# Side-chain substitutions in a minibinder against a rubrerythrin diiron-binding domain

The target is a bacterial rubrerythrin diiron-binding domain-containing protein.

Target sequence: MSAENPAPGVEQAIVTAIAFETRVRDTYREAMDASTDETGKRVFGLLAKEEQGHLDYLNSRLEQWRKTGVVTAEALETRVPPVDVIEQGAKKLRSHLAGEDRGEEVKMLQKAEEVERATSEFYREMVNTLEDEAQRMFARFLEIEEGHLAIVRAEIDALSGSGYFFDFGEFNLEA

Starting binder sequence: RKKISSSDMAKIIFAIAKEWDNKTIDELAELFVEKLAEALGSDDTDEMEELLDEIKENTEDMDQLEFLDMLFDILEEFLN

The two are predicted to dock like this:
């Protein structure tokens, strides 16, 4: 009669993911609000919106688990390009002269990088720990978070080198 | 001041989340401080005791997400 928990740890993993994604979303929202640069606001806003989509997805999965004891890996889309596309686009931008002092935006991106890295490490742990559908779901999140890290690193490099944000929202090479 | 890595942060948060249904909030606070001290490589029991007391004073009636959010706030002080 007790088959309502066939994959122990799944609920805790989803709740923990919600906690991480909330942190990341709020970090991007704070960065968006604080940035005075139009491209910076757009970049941070797109990242915050992506994280809100992750939260909506995770809450849906948590509801399924709580009602049924099962979670299925539904499709999760991202607007972030593949890592290799991001890195090529960022490399192209680096030819500009360094010079502008964007210290506050760089600090906010460095904070975002640390939170994203912690989130990515959590997802990696879930991929190594969970099985079946839950594992596939978190593997998809890990893949997307690697893209988020690549974007944040590209933005730090761009601001440090050229003083301009890398506008990945307009740099959609594969769409 | 000693620091933790992003990997330490992730491991600590999940370790606490896993025990939510198995421990009281006071026991979770104790586990958190133990894990943090371990990650810092610190034997400073006075600092950790003060932190533990502060956590216990502020956790009444928290649900799991509220508790984890508070722990994130604490861990951010030790990042980098």
């Amino acid at each position: 009669m007790s088959a309502e928990n066939p994959a122990p740890g799944v609920e805790q993993a989803i709740v923990t993911a919600i906690a991480f994604e909330t942190r990341v979303r709020d970090t991007y929202r704070e960065a968006m609000d604080a940035s005075t640069d139009e491209t910076g606001k757009r970049v941070f806003g797109l990242l915050a919106k992506e994280e809100q989509g992750h939260l909506d997805y995770l809450n849906s999965r948590l509801e399924q688990w709580r009602k049924t004891g099962v979670v299925t890996a539904e499709a999760l889309e991202t607007r972030v390009p593949p890592v290799d596309v991001i890195e090529q686009g960022a490399k192209k931008l680096r030819s500009h002269l360094a010079g502008e002092d964007r210290g506050e935006e760089v600090k906010m991106l460095q904070k975002a990088e640390e939170v994203e890295r912690a989130t990515s490490e959590f997802y990696r742990e879930m991929v190594n720990t969970l099985e079946d559908e839950a594992q596939r779901m978190f593997a998809r999140f890990l893949e997307i978070e690697e893209g988020h890290l690549a974007i944040v690193r590209a933005e730090i490099d761009a601001l440090s080198g050229s003083g301009y944000f890398f506008d990945f929202g307009e740099f959609n090479l594969e769409a | 001041r000693k620091k933790i890595s992003s990997s330490d942060m992730a491991k600590i948060i999940f370790a606490i989340a896993k025990e939510w249904d198995n421990k009281t909030i006071d026991e979770l606070a104790e586990l958190f401080v133990e894990k943090l001290a371990e990650a810092l490589g610190s034997d400073d029991t006075d600092e950790m005791e003060e932190l533990l007391d502060e956590i216990k004073e502020n956790t009444e009636d928290m649900d799991q997400l509220e508790f984890l959010d508070m722990l994130f706030d604490i861990l951010e002080e030790f990042l980098n």

All structures and changes in binding described here are computational predictions, not measurements.

## 1. Variant p.Ala17Gly

Carrying p.Ala17Gly, the binder is predicted to interact more weakly with the target than does the starting design, which remains the incumbent. Either residue, in binder helix 1, only grazes target Gln12 and Thr16. Further along that helix, however, Ala10 loses its packing against target Glu121 and Phe122. Glycine favors helices less than alanine does and may loosen this binding surface.

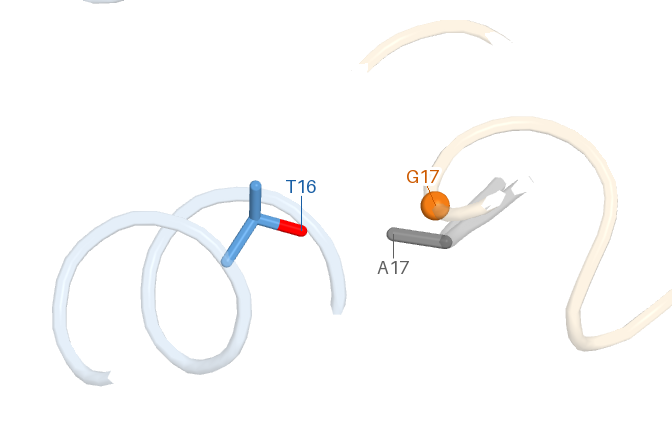
Close-up of p.Ala17Gly beside target Thr16, with the old side chain in gray, the new one in orange and target residues in blue. These views use one predicted model apiece and draw its polar contacts as dashes; some don't hold up in repeat predictions, and the text doesn't count them.

## 2. Variant p.Ser7Ala

The p.Ser7Ala mutation probably makes no real difference to predicted affinity and is not retained. Alanine rests against target Glu121 just as serine does, suggesting that the hydroxyl at this helix 1 position contributes little.

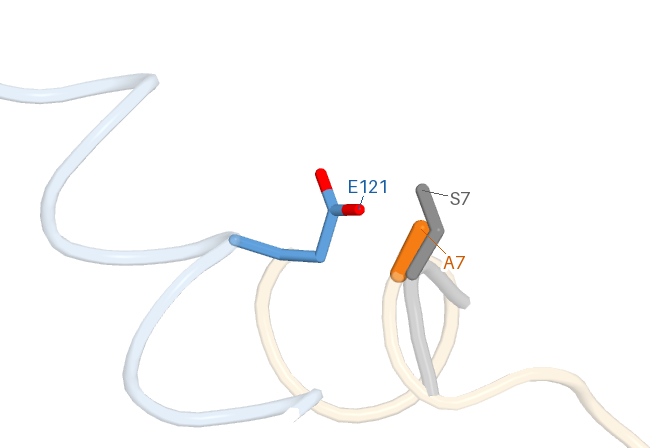
Close-up of p.Ser7Ala with target Glu121.

## 3. Variant p.Ala10Trp

In the model, p.Ala10Trp makes the binder adhere more tightly, and this variant becomes the incumbent. Alanine in helix 1 reaches only target Glu121 and Phe122, whereas tryptophan also covers Phe20 and Glu125. The indole plausibly buries aromatic surface, and the aliphatic stems of the glutamates, that a methyl group leaves exposed. Binder Ser6 and the backbone of Ser7 also gain hydrogen bonds to target Glu121.

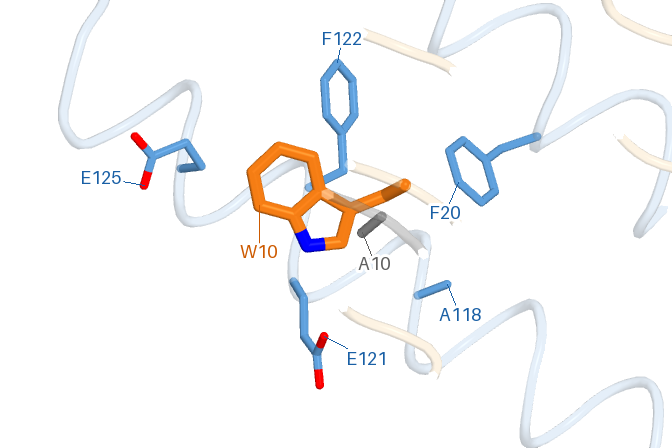
Close-up of p.Ala10Trp with target Phe20, Ala118, Glu121, Phe122 and Glu125.

## 4. Variant p.Leu65Val

With p.Leu65Val, the computed interaction is weaker than the incumbent's, so leucine stays. In binder helix 4, Leu65 packs against target Ile18, while valine meets Val15 instead. Binder Asp73 also loses packing against target Arg23. Although still hydrophobic, valine may be too short to span this nonpolar patch.

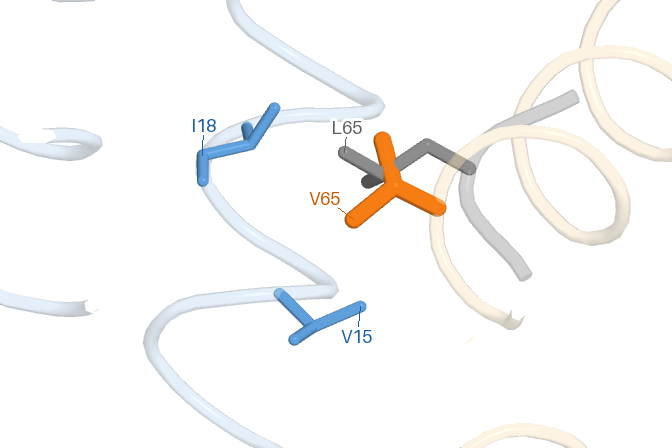
Close-up of p.Leu65Val with target Val15 and Ile18.

## 5. Variant p.Phe14Trp

A gain in affinity is the expected result of p.Phe14Trp, which joins Trp10 in the incumbent. Phenylalanine in helix 1 lies against target Gln12, Thr16, Phe122 and Met126. Tryptophan preserves these contacts and adds Ala13, so the larger ring probably fills the space between the target helices more completely. Hydrogen bonds also form from binder Trp10 to target Glu121 and from binder Asp21 to target Gln12, while those from binder Ser6 and Ser7 to Glu121 disappear.

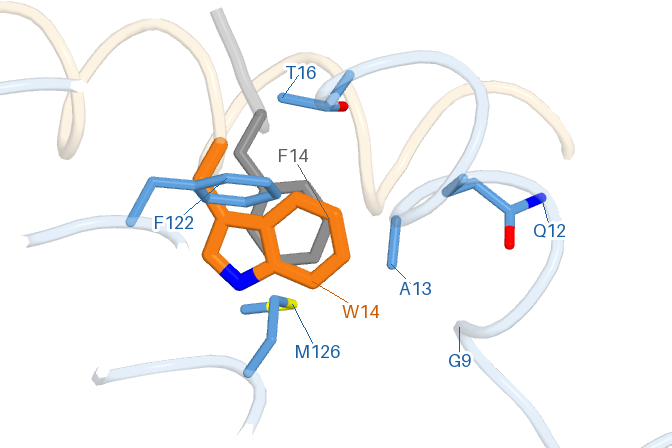
Close-up of p.Phe14Trp with target Gly9, Gln12, Ala13, Thr16, Phe122 and Met126.

## 6. Variant p.Trp10Asp + p.Asn80Leu

Together, p.Trp10Asp + p.Asn80Leu are predicted to loosen the binder's hold, and neither is kept. Aspartate gives up tryptophan's packing on target Phe20 and Glu125. It makes a hydrogen bond to the backbone of target Phe122, but sets a negative charge beside Glu121. At the binder's C-terminus, leucine brushes target Glu114, where asparagine has no stable partner. Lost burial and charge repulsion at position 10 are the likelier causes, although the pairing prevents a firm assignment.

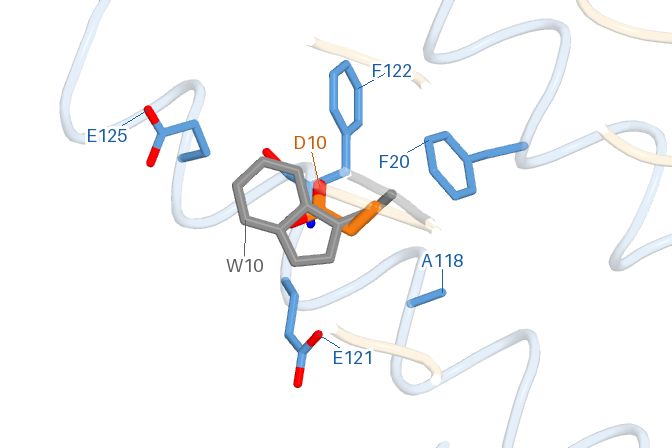
Close-up of p.Trp10Asp with target Phe20, Ala118, Glu121, Phe122 and Glu125.

## 7. Variant p.Asp73Glu

The binder bearing p.Asp73Glu matches the incumbent in predicted interaction strength and does not replace it. Glutamate in helix 4 maintains aspartate's salt bridge to target Arg23 and adds packing against it, while binder Asp69 loses a backbone hydrogen bond to the same arginine. Either acid appears able to serve here.

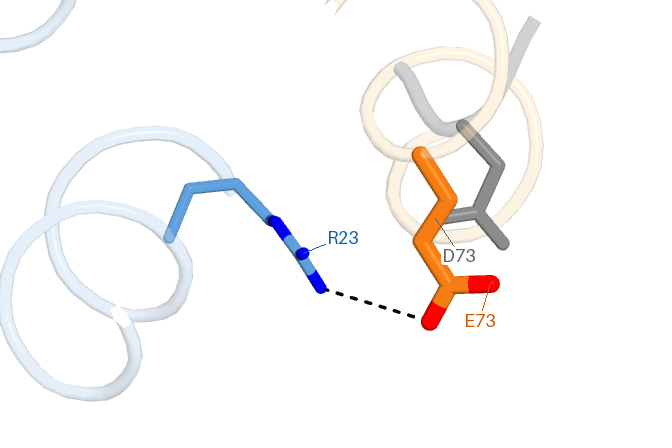
Close-up of p.Asp73Glu with target Arg23.

## 8. Variant p.Lys18Ser + p.Asp73Glu

For p.Lys18Ser + p.Asp73Glu, the prediction is essentially unchanged affinity, and the incumbent stands. Lys18 in binder helix 1 only skims target Gln12, and serine makes no persistent contact. Here binder Glu73 packs against target Arg23 without forming the salt bridge, which hints that neither this ion pair nor the lysine is essential.

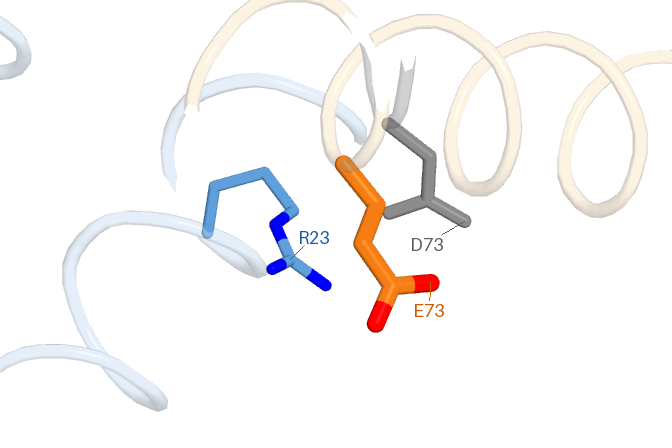
Close-up of p.Asp73Glu with target Arg23.

## 9. Variant p.Asp21Glu + p.Phe72Gln

The combination p.Asp21Glu + p.Phe72Gln leaves the modelled binder neither more nor less adhesive and is set aside. In helix 1, Glu21 loses aspartate's hydrogen bond to target Gln12 and approaches the like-charged Glu11. In helix 4, Gln72 keeps phenylalanine's packing on target Phe20 and Arg23, and trades packing on Ala19 for a hydrogen bond to its backbone. An aromatic ring seems dispensable at position 72, though opposing effects could be cancelling.

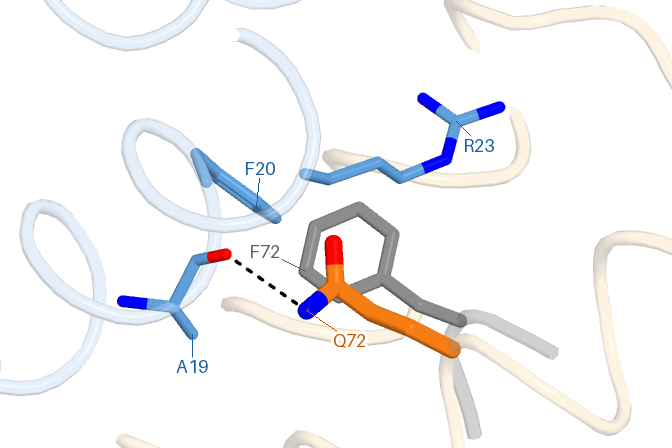
Close-up of p.Phe72Gln with target Ala19, Phe20 and Arg23.

## 10. Variant p.Ser6Met

Carrying p.Ser6Met, the binder is computed to engage the target about as strongly as the incumbent does, so serine remains. Near the start of helix 1, serine hydrogen-bonds to target Glu114 and packs against Ala118, whereas methionine lies on Glu114 and Val115. The new nonpolar contact may roughly repay the lost hydrogen bond.

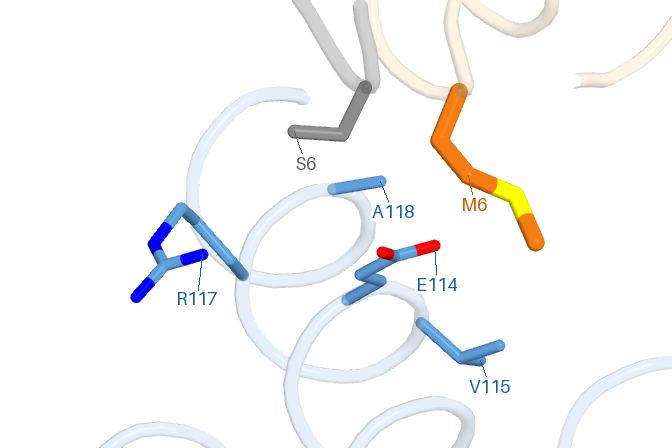
Close-up of p.Ser6Met with target Glu114, Val115, Arg117 and Ala118.

## 11. Variant p.Trp14Met

The p.Trp14Met mutation brings a large predicted loss of affinity and is discarded. Methionine still touches target Gln12, Thr16, Phe122 and Met126, exchanges Ala13 for Pro8, and gains a backbone hydrogen bond to Gln12. However, binder Trp10 loses its packing on target Ala118 and Glu121, along with its hydrogen bond to the latter. A broad, rigid ring at position 14 may both fill the site and seat helix 1 in a way that a slender, flexible chain cannot.

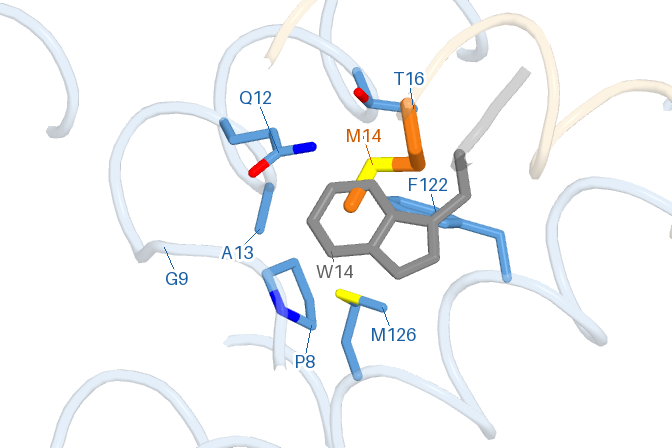
Close-up of p.Trp14Met with target Pro8, Gly9, Gln12, Ala13, Thr16, Phe122 and Met126.

## 12. Variant p.Ile13Arg

In the model, p.Ile13Arg makes the binder adhere far less well, and isoleucine is retained. Ile13 in helix 1 only lightly contacts target Thr16 and Phe20. The variant cannot be placed reliably on the target, so arginine's contacts are unknown. A long, charged side chain between the two binder tryptophans may be difficult to fit and costly to bury.

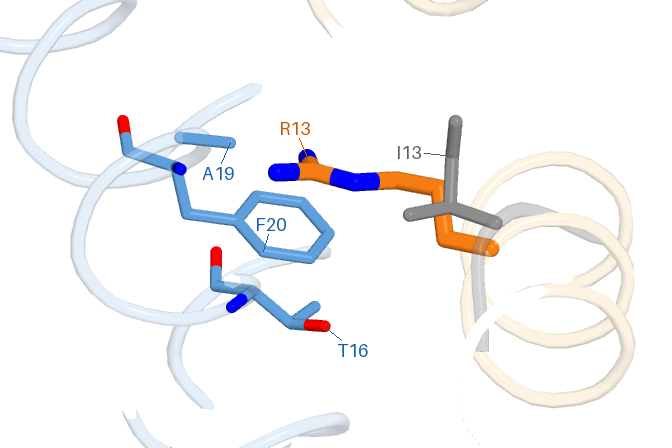
Close-up of p.Ile13Arg, superimposed on the incumbent's pose, with target Thr16, Ala19 and Phe20.

## 13. Variant p.Asn80Asp

With p.Asn80Asp, the predicted interaction is on a par with the incumbent's, and the mutation is not adopted. Neither residue at the end of the binder's terminal loop contacts the target consistently, so the added charge presumably stays in solvent.

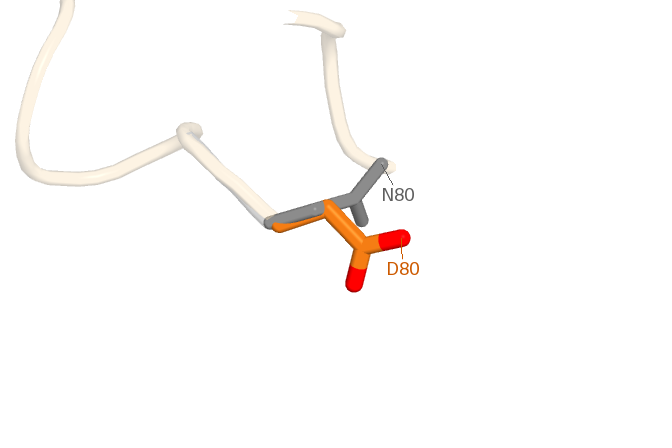
Close-up of p.Asn80Asp, with no target residue near enough to be drawn.

## 14. Variant p.Ala17Ser + p.Leu79Tyr

No real change in affinity is expected from p.Ala17Ser + p.Leu79Tyr, and the incumbent continues. Serine turns alanine's glancing contacts into hydrogen bonds with target Thr16 and the backbone of Gln12. In the terminal loop, tyrosine packs against and hydrogen-bonds to target Glu114, which leucine scarcely reaches. These new bonds may simply replace ones that the same polar groups would make with water.

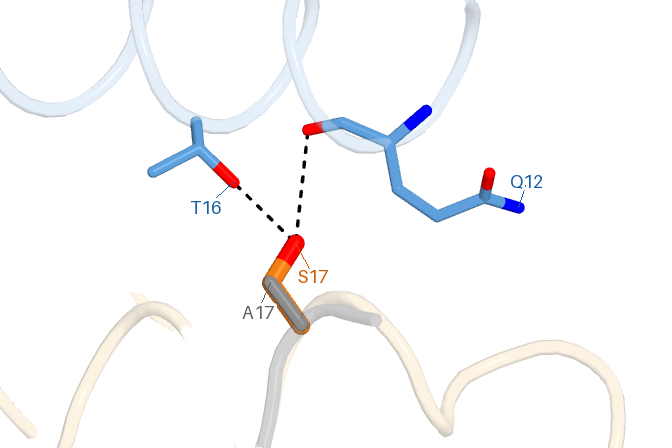
Close-up of p.Ala17Ser with target Gln12 and Thr16.

## 15. Variant p.Asp69Leu + p.Phe72Ile

Jointly, p.Asp69Leu + p.Phe72Ile are predicted to tighten the binder's hold, and both enter the incumbent. In helix 4, Asp69 offers a backbone hydrogen bond to target Arg23, whereas leucine packs against Ala19, Thr22 and Arg23. Ile72 keeps phenylalanine's contacts with target Ala19, Phe20 and Arg23. Binder Met9 and Ile13 also gain packing on target Phe20. A more continuous hydrophobic face, reaching along the arginine's aliphatic stem, could explain the gain, but neither mutation is tested alone.

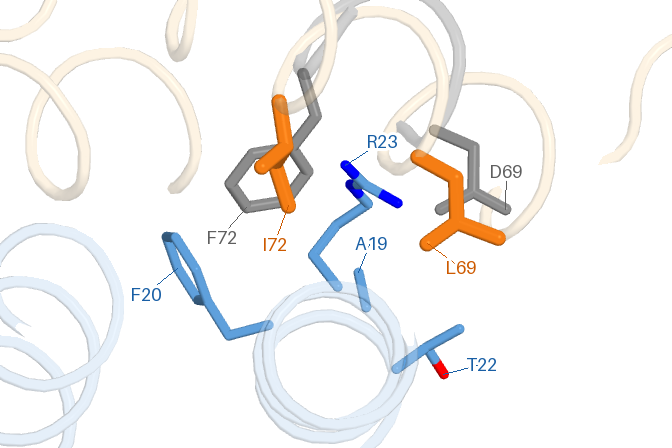
Close-up of p.Asp69Leu + p.Phe72Ile with target Ala19, Phe20, Thr22 and Arg23.

## 16. Variant p.Trp10Tyr

The binder bearing p.Trp10Tyr forms a modelled interaction comparable to the incumbent's, so tryptophan stays. Tyrosine preserves packing against target Ala118, Glu121, Phe122 and Glu125, but lacks the Phe20 contact and the hydrogen bond to Glu121. Aromatic coverage of this helix therefore seems to matter more than either lost interaction.

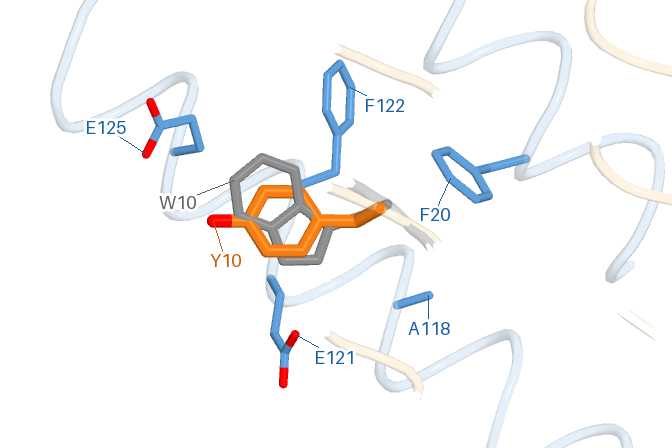
Close-up of p.Trp10Tyr with target Phe20, Ala118, Glu121, Phe122 and Glu125.

## 17. Variant p.Asp73Gly

Predicted affinity is probably unaffected by p.Asp73Gly, which is not carried forward. Glycine gives up the salt bridge and retains only marginal contact with target Arg23. As with Glu73, this ion pair appears optional, perhaps because binder Glu76 also pairs with the arginine in the incumbent.

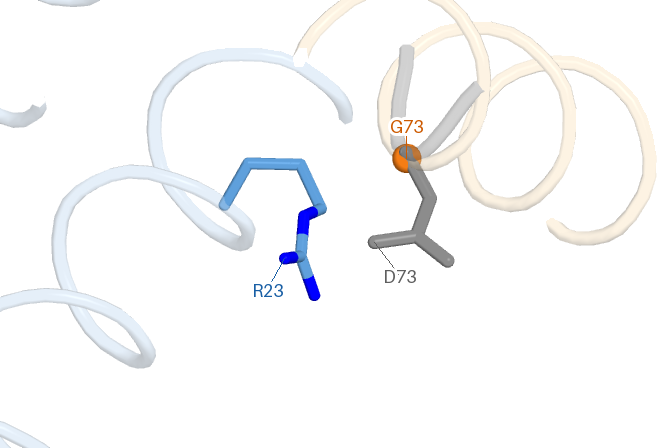
Close-up of p.Asp73Gly with target Arg23.

## 18. Variant p.Trp10Tyr + p.Leu65Ile

In the model, p.Trp10Tyr + p.Leu65Ile leave adhesion about the same, and the incumbent is unchanged. Tyrosine again covers target Ala118, Glu121, Phe122 and Glu125, without tryptophan's Phe20 contact or hydrogen bond. Isoleucine loses leucine's contact with target Ala19 but keeps Val15 and Ile18. Since isoleucine and valine are both β-branched, the earlier loss with valine more likely reflects reach than branching.

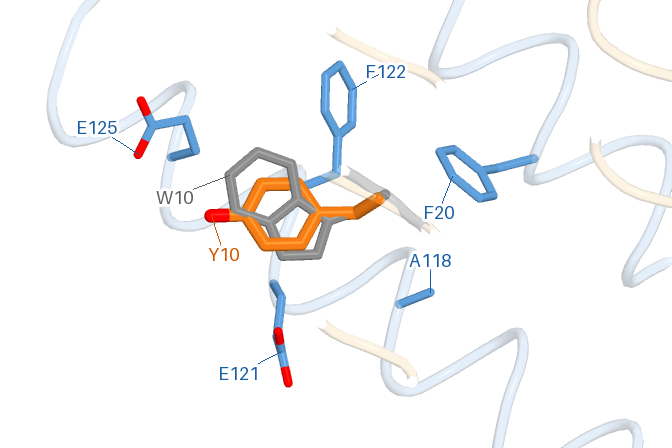
Close-up of p.Trp10Tyr with target Phe20, Ala118, Glu121, Phe122 and Glu125.

## The resulting design and what the target favors

The best design is variant 15, which differs from the start by p.Ala10Trp + p.Phe14Trp + p.Asp69Leu + p.Phe72Ile. It is predicted to bind far more strongly than the starting design, through a confidently modelled interface.

Final binder sequence: RKKISSSDMWKIIWAIAKEWDNKTIDELAELFVEKLAEALGSDDTDEMEELLDEIKENTEDMDQLEFLLMLIDILEEFLN

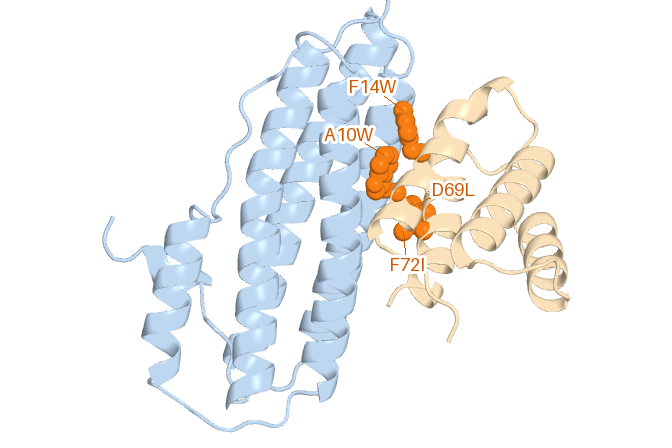
The whole final complex, with the target in pale blue, the binder in pale orange and side chains that differ from the start as orange spheres.

The predictions favor large aromatic side chains on binder helix 1. Position 14 does best with tryptophan, set against target Gln12, Ala13, Thr16, Phe122 and Met126. Position 10 accepts tryptophan or tyrosine over target Ala118, Glu121, Phe122 and Glu125. Between them, the nonpolar Ile13 is worth preserving beside target Phe20.

On helix 4, the predictions favor aliphatic packing. Position 65 suits leucine or isoleucine, long enough to reach target Ile18, and Leu69 with Ile72 is the preferred pair over target Ala19, Phe20, Thr22 and Arg23. Binder positions 6, 7, 73 and 80 tolerate change, and extra peripheral hydrogen bonds bring no evident predicted benefit.

The substitutions to avoid, on these predictions, are above all arginine at binder position 13 and methionine at 14, followed by glycine at 17, valine at 65 and, less certainly, an acid at 10 facing target Glu121.